The binder covered a mostly helical face of a DUF982 domain-containing protein from an unclassified Rhizobium, a hydrophobic patch bordered by arginines. Structures and outcomes were all computed rather than measured, so every binding effect here is a prediction.

Target: MGSDLWEQPVEVTVDCGDHFKSIRNCRDAIAYMMTSWPGERRASFSFARRIILKAIDGRAKAADAAAAFKAAAIEAGLIK

Starting nanobody (VHH), numbered sequentially along the chain: DVQLVESGGGLVQAGGSLRLSCAASGFTSGIYIMYWGRQAPGKGREWVSGILSIGGITAYASSVKGRFTISRDNAKNTLYLQMNNLKPEDTALYYCVKEDLYESPDGDGLVSIYYWGQGTQVTVSS

The predicted pose of the binder on its target:
């Protein structure tokens, strides 16, 4: 298992809650945030995006990116 | 200052293809997103496809996935959208956006500066 995979995937809503997508790494997370983020982009979104991009660049831990993403997704009501 | 100029629009029959270009001038630092949006007559703006400056990461709206391909030529500082199997509902003004991302002064996250092009018209006839 590489450093890019998250230990626990984050399950998030898509299509207005009709479906769920499993976010398993930083690349999937940033793609989701680019296209699928409903609602306001609050401070937690901005922080998560920073950590995720640093992790893609090898300058932060994947686990920290996963935690930041999950926190932002919870705040936005995207978690099942 | 960043300027974006779109080209490649036109009239095409359903099932056809077009390739849009967005030439960017001016320099900005590091990490950015470039994307295509579109606006059909009398409708709101729709996000179509985007590409992140690092990692080769792309994303697509579900309505165009599998038909459209976004790419970037770094040497020419140009964003492309290859549009295949065009449908009348793809008729819209297509515009290019660049979202520059930089660290907030407080280190709390990223902040964005947006640049917009004026758009290029795509019309798909049946």
């Amino acid at each position: 298992m590489g450093s890019d995979l998250w230990e626990q995937p984050v399950e998030v809503t898509v299509d207005c809650g009709d479906h769920f997508k499993s976010i398993r790494n930083c690349r999937d997370a940033i793609a989701y945030m680019m296209t699928s983020w409903p609602g306001e982009r609050r401070a937690s979104f901005s922080f998560a995006r920073r950590i995720i991009l640093k992790a893609i660049d090898g300058r932060a831990k994947a686990a920290d990116a996963a935690a930041a993403f999950k926190a932002a997704a919870i705040e936005a009501g995207l978690i099942k | 200052d960043v300027q974006l100029v779109e080209s490649g629009g036109g009239l095409v029959q359903a099932g056809g293809s077009l390739r849009l270009s967005c030439a960017a001038s001016g320099f900005t630092s590091g990490i950015y997103i470039m994307y295509w949006g579109r606006q059909a007559p009398g409708k709101g703006r729709e996000w179509v496809s985007g590409i992140l400056s690092i990692g080769g990461i792309t994303a697509y709206a579900s309505s165009v996935k599998g038909r459209f391909t976004i790419s970037r030529d770094n040497a020419k500082n140009t964003l492309y959208l290859q549009m295949n199997n065009l449908k009348p509902e793809d008729t819209a003004l297509y515009y290019c956006v660049k979202e520059d991302l930089y660290e907030s002064p407080d280190g709390d996250g990223l902040v964005s500066i947006y640049y917009w092009g004026q758009g290029t018209q795509v019309t798909v006839s049946s």

At the start, binder I33, W47, L52, I57 and A59 lay across target I30, A31, M34, T35 and L53. CDR3 met target R49 and R50, and the backbone of binder G55 hydrogen-bonded to target R27. Each round changed the best design so far, called the baseline.

## Round 1: E99M/G107Q

Against the baseline, E99M/G107Q was predicted to lose heavily on binding. In CDR3, E99 had formed a salt bridge with target R49, and the G107 backbone had hydrogen-bonded to target R50. The variant had no reliable pose. Methionine cannot replace that charge, and glutamine may have restricted the loop, so either could have been responsible.

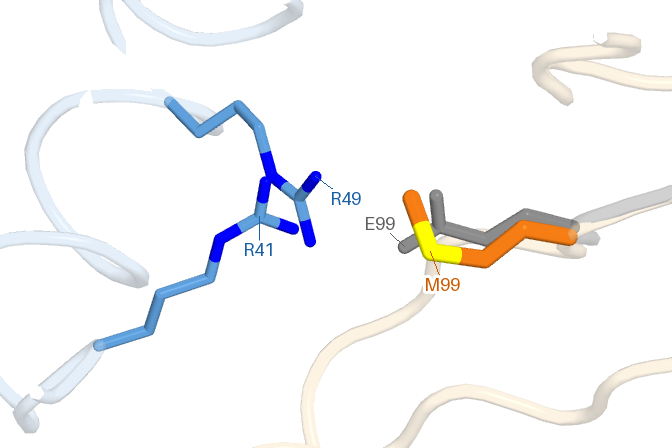
E99M overlaid on the earlier pose near target R41 and R49, with the old side chain gray, the new one orange and target residues blue. Dashes in these pictures mark polar contacts in a single prediction; some don't hold up in repeat predictions, and the text doesn't count them.

## Round 2: S53N/L110F/Y114F

For S53N/L110F/Y114F, predicted binding was much higher. In CDR3, L110 had rested against target R49 and R50, whereas F110 lay on R50 and L53, plausibly because a flat ring suits both arginine and leucine. Binder position 53 in CDR2 still had no stable contact, and 114 in CDR3 still only grazed target R41.

Elsewhere, binder Y35 gained packing on target M34 and a hydrogen bond to target R41, and binder S62 bonded to target D15, while CDR2 lost some contact with target I30 and A31. No change could be credited alone, and all three entered the baseline.

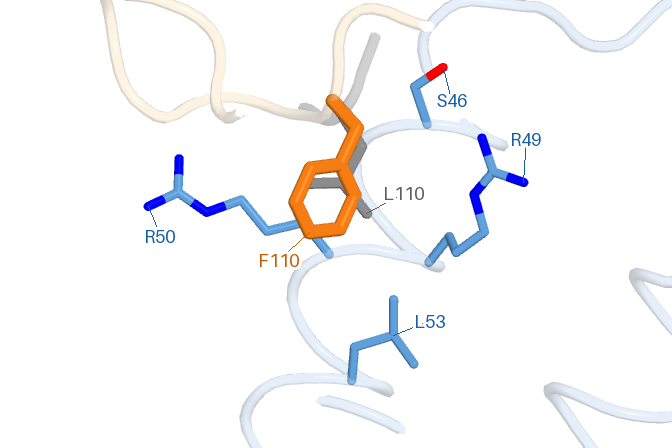
L110F beside target S46, R49, R50 and L53.

## Round 3: G56E/G109V

G56E/G109V seemed plainly favorable to binding in the model. CDR2 position 56 skimmed target R27 before and after, while CDR3 position 109 lost its faint contacts with target S46, F47 and R50. Binder E103 gained a salt bridge to target K54, but binder L101 and F110 lost packing on target R49 and L53, respectively. The benefit may have come indirectly, through loop shape or added negative charge. Both changes were kept.

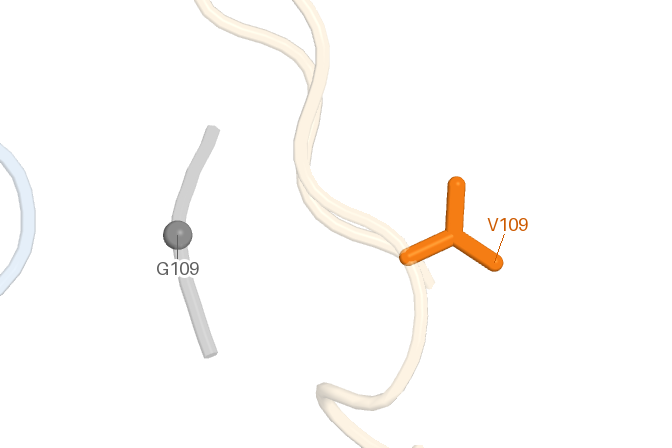
G109V with the old binder overlaid on the new pose and no target residue near enough to draw.

## Round 4: E103D/F110M

Set against the baseline, E103D/F110M was about indistinguishable in predicted binding. In CDR3, E103 had formed salt bridges with target R50 and K54, but the shorter aspartate only brushed target K54 and R59. M110 packed on target R50 as phenylalanine had. Those bridges were apparently dispensable, unless methionine compensated. The baseline stayed.

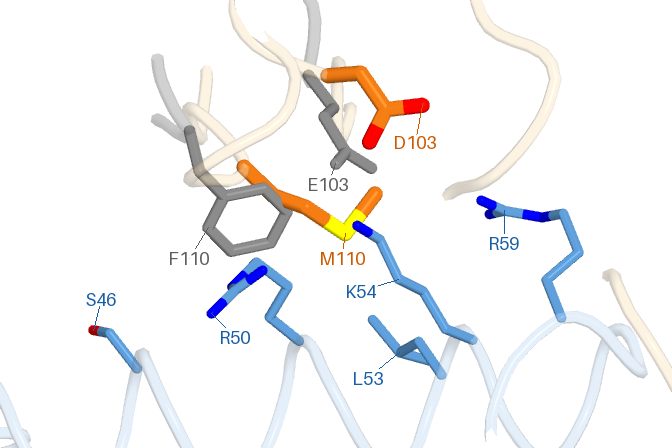
E103D/F110M among target R50, L53, K54 and R59.

## Round 5: E103Y/G107L

The prediction placed E103Y/G107L far below the baseline. The same CDR3 salt bridges were given up, this time with the acid itself and the glycine whose backbone bonded to target R50. No convincing pose emerged. Given round 4, I would suspect the missing charge or glycine more than those particular bridges.

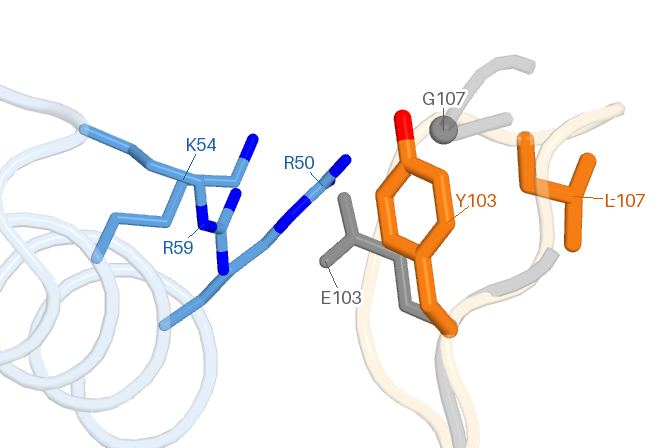
E103Y/G107L overlaid on the earlier pose near target R50, K54 and R59.

## Round 6: L52F/L101H

With L52F/L101H applied, binding was expected to be sharply reduced. L52 in CDR2 had nestled against target I30, M34 and L53, while L101 in CDR3 had grazed target R49 and L53. The variant could not be placed with confidence. Phenylalanine may have crowded the patch, or histidine may have been too polar for its edge.

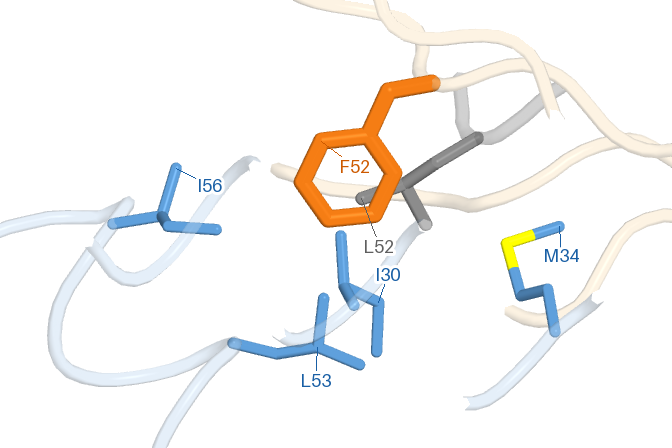
L52F beside target I30, M34, L53 and I56.

## Round 7: L52V/L101Y

L52V/L101Y was predicted to lose to the baseline by a wide margin. The smaller V52 kept target I30 but no longer reached target M34 or L53, although Y101 now packed on that leucine. Binder W47 picked up target M34 as binder I33 lost it, and hydrogen bonds from binder Y35 and Y60 to target R41 and T35 disappeared. Valine probably underfilled the patch, though tyrosine may have contributed.

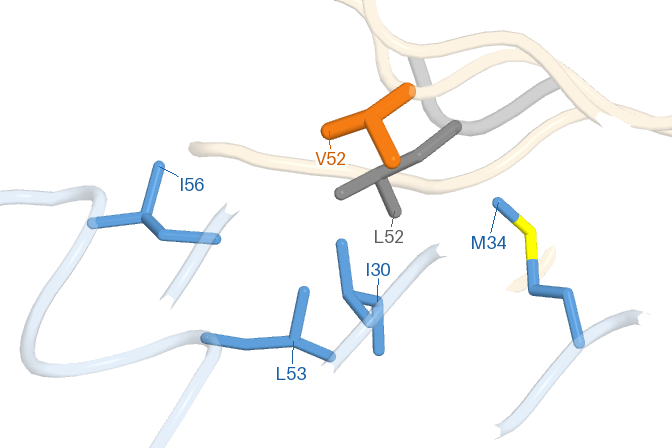
L52V beside target I30, M34, L53 and I56.

## Round 8: L52F/G55R/E103R

For L52F/G55R/E103R, computed binding was much lower, and there was no dependable pose. Besides enlarging the CDR2 leucine again, it put arginine where the G55 backbone had bonded to target R27, and where E103 had paired with target R50 and K54. Charge repulsion was a plausible cause, but could not be separated from crowding.

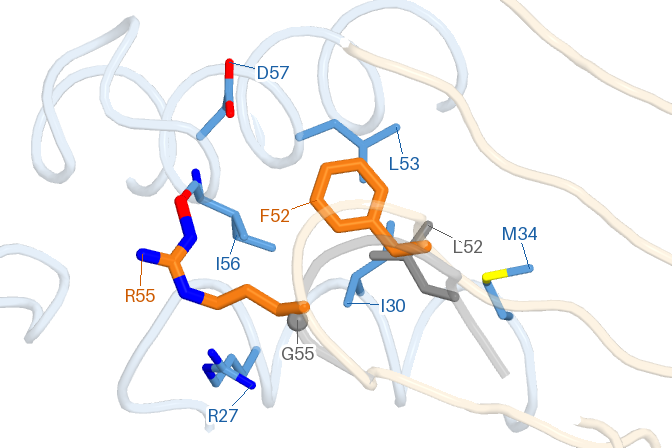
L52F/G55R near target R27, I30, M34 and L53.

## Round 9: I51G/E56T

I51G/E56T appeared strongly unfavorable to predicted binding. These CDR2 residues had made only glancing contact, I51 with target M34 and E56 with target R27, yet no trustworthy pose remained. The contacts did not explain this. Position 51 usually points into a nanobody's core, so glycine may have loosened the loop's support.

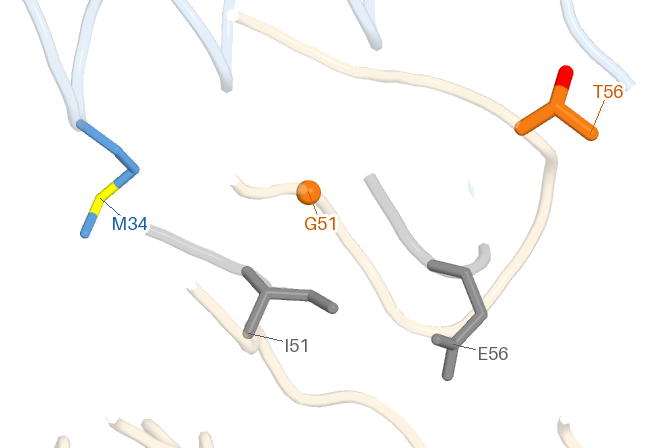
I51G/E56T with target M34.

## Round 10: I31L/T58M

Compared with the baseline, I31L/T58M was far inferior in modeled binding. I31 in CDR1 had grazed target L53, and T58 in CDR2 had grazed target A31 and M34. Neither replacement held a contact. The binder's I33, Y35, W47 and Y60 contacts changed as in round 7, suggesting that the binder had settled differently on the patch.

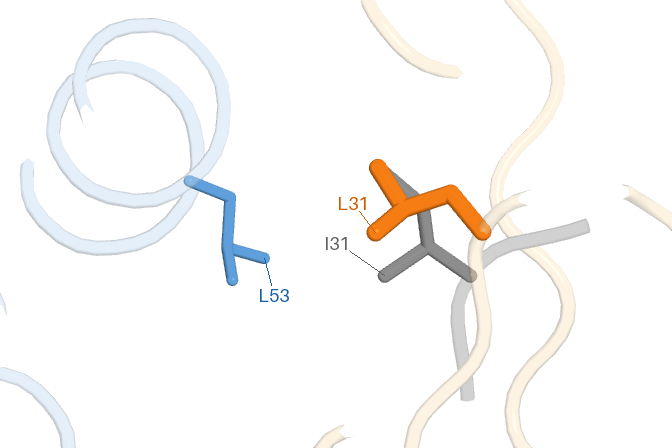
I31L beside target L53.

## Round 11: M34L/L101I

The prediction put M34L/L101I plainly above the baseline. Binder position 34 in CDR1 had no lasting contact either way. In CDR3, I101 packed on target L53, which leucine had only skimmed, perhaps because branching nearer the backbone fitted better.

The loop also changed partners. Binder E103 traded target R50 and K54 for a salt bridge with R59, and the backbones of binder G107 and D108 bonded to target K54 and R50, respectively. Neither change was tested alone, and both were carried forward.

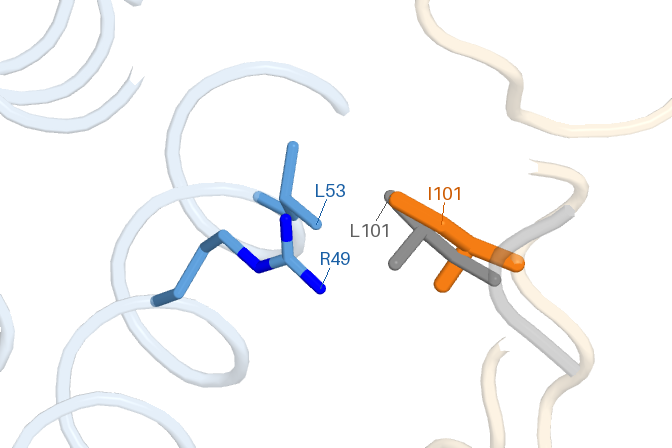
L101I beside target R49 and L53.

## Round 12: I31Y/G50V

With I31Y/G50V applied, expected binding fell steeply, leaving no reliable pose. Binder I31 now packed on target L53, and G50 in CDR2 lay just against target M34 and T35. Both replacements added bulk where there may have been little room.

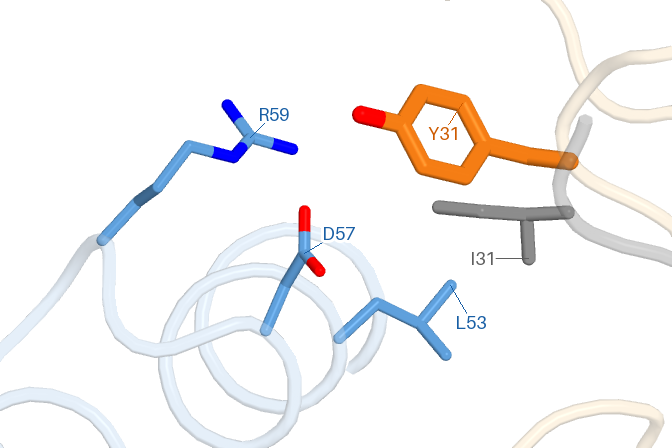
I31Y overlaid on the earlier pose near target L53, D57 and R59.

## Round 13: I101W/G107D

Against the baseline, I101W/G107D was predicted to lose badly. In CDR3, I101 had packed on target L53 and the G107 backbone had bonded to target K54. The model found no convincing placement. Tryptophan may have been too large, and aspartate, though suited to the nearby charge, lacks glycine's backbone freedom.

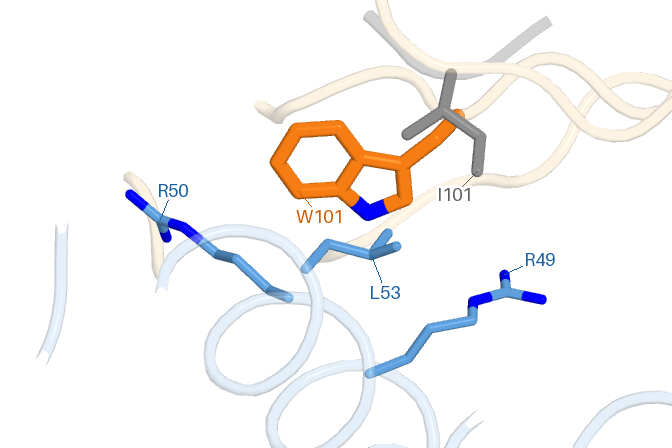
I101W beside target R49, R50 and L53.

## Round 14: G50D/V109T

For G50D/V109T, predicted binding was far lower, again without a credible pose. V109 in CDR3 had only brushed target R50, and threonine is similar in shape. I would suspect G50D more, since it put a charged side chain into the apparently tight space by target M34 and T35.

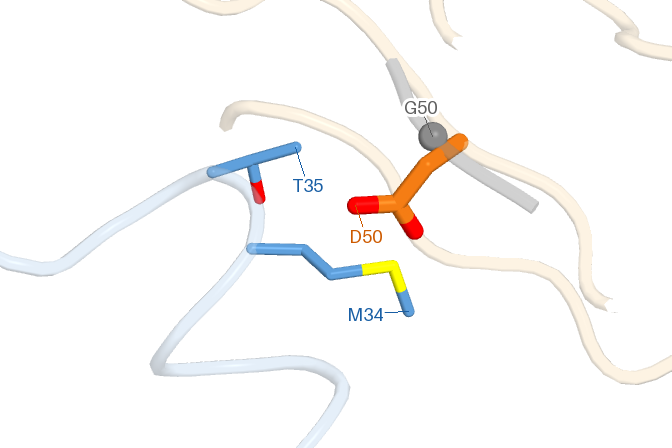
G50D overlaid on the earlier pose near target M34 and T35.

## Round 15: G55P/I101T/F110Q

G55P/I101T/F110Q looked highly unfavorable to binding in the model, and the binder adopted a different pose. G55 had bonded to target R27, whereas P55 merely grazed target A71. Binder position 101 moved from target L53 to S46, and 110 left target R50, L53 and K54 to pack on R41 and bond to its backbone. A stiffer CDR2 and a more polar CDR3 plausibly undermined the original fit.

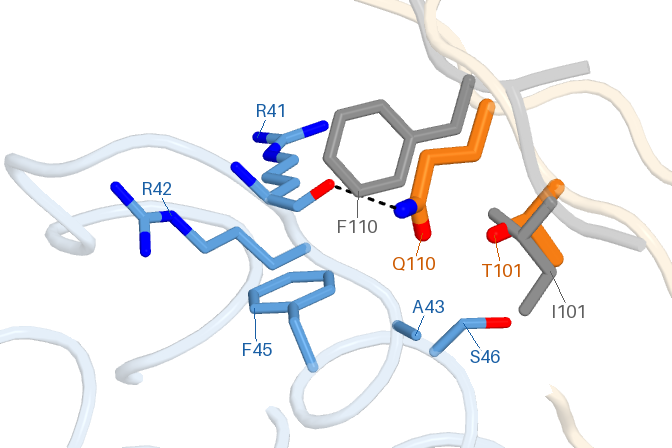
F110Q/I101T near target R41, R42, F45 and S46, with the old binder overlaid on the new pose.

## Round 16: I33W/Y35K/L52F

Set against the baseline, I33W/Y35K/L52F was markedly inferior in predicted binding. I33 and Y35 in CDR1 and L52 in CDR2 had all packed on target M34. In the new pose, W33 bonded to target D64, W33 and F52 leaned on target A67, and K35 sat near the like-charged target K61. Extra bulk and charge had probably spoiled the fit around the methionine.

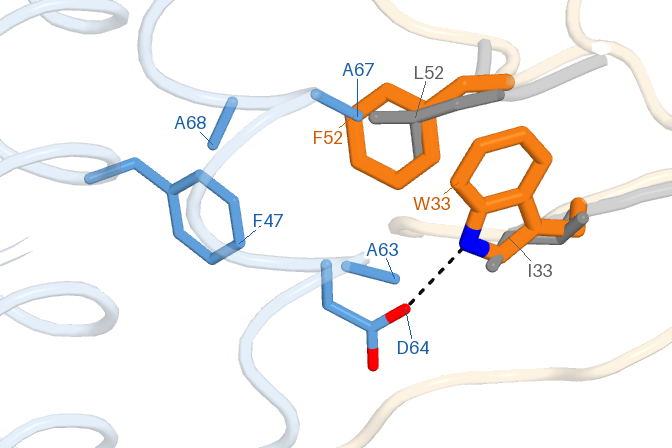
L52F/I33W near target F47, D64, A67 and A68, with the old binder overlaid on the new pose.

## Round 17: L52I/G107E/V109Y

The prediction placed L52I/G107E/V109Y far below the baseline. I52 kept leucine's contacts with target I30, M34 and L53. E107 lost the backbone bond to target K54 and, like Y109, only grazed target R50. Binder W47 and I54 gained packing, but binder Y35 and A59 came away from target M34, and A59 also from T35. Losing the glycine may have mattered, though it was never replaced alone.

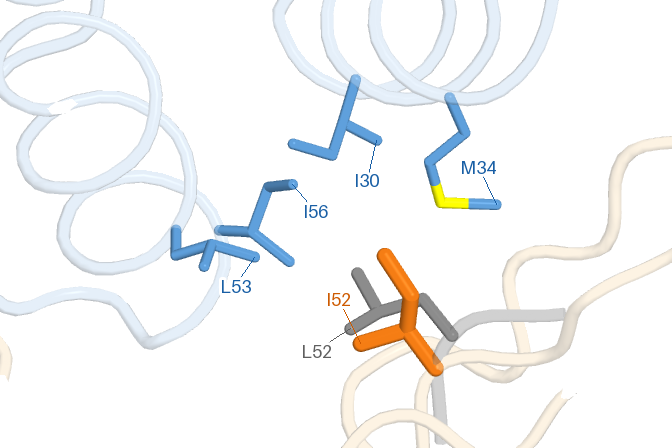
L52I beside target I30, M34, L53 and I56.

## What the predictions favored

The best design came from round 11 and carried M34L/S53N/G56E/L101I/G109V/L110F/Y114F. It had a confidently modeled interface and was predicted to bind far better than the start.

Final sequence: DVQLVESGGGLVQAGGSLRLSCAASGFTSGIYILYWGRQAPGKGREWVSGILNIGEITAYASSVKGRFTISRDNAKNTLYLQMNNLKPEDTALYYCVKEDIYESPDGDVFVSIFYWGQGTQVTVSS

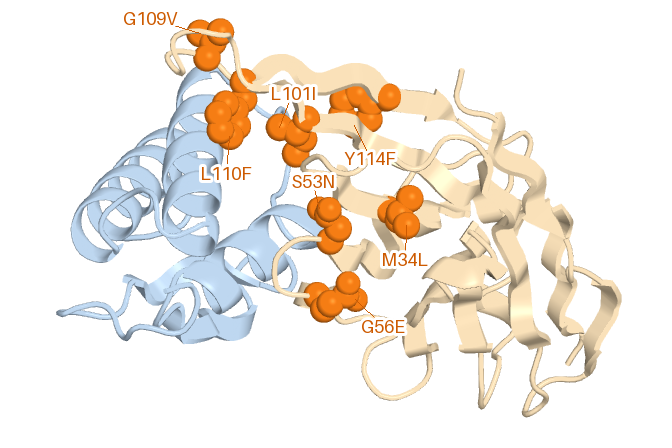
The final complex, with the target pale blue, the binder pale orange and side chains differing from the start as orange spheres.

The predictions favored closely fitted hydrophobic side chains on the central patch. Binder I33, Y35, L52 and A59 surrounded target M34, I57 covered target I30, and binder I31, L52, I101 and F110 met target L53. Leucine at 52 and isoleucine at 101 fared best, while 110 tolerated methionine in an earlier baseline.

The basic rim suited acids and backbone hydrogen bonds. Binder E99 paired with target R41 and R49, and E103 with target R59, while the backbones of binder G55, G107 and D108 held target R27, K54 and R50, respectively.

Since changes always came in groups, the cautions remain inferences. The predictions argued against replacing binder glycines 50, 55 and 107, removing the acids at 99 and 103, adding positive charge, or putting bulky aromatics at 31, 33, 52 and 101.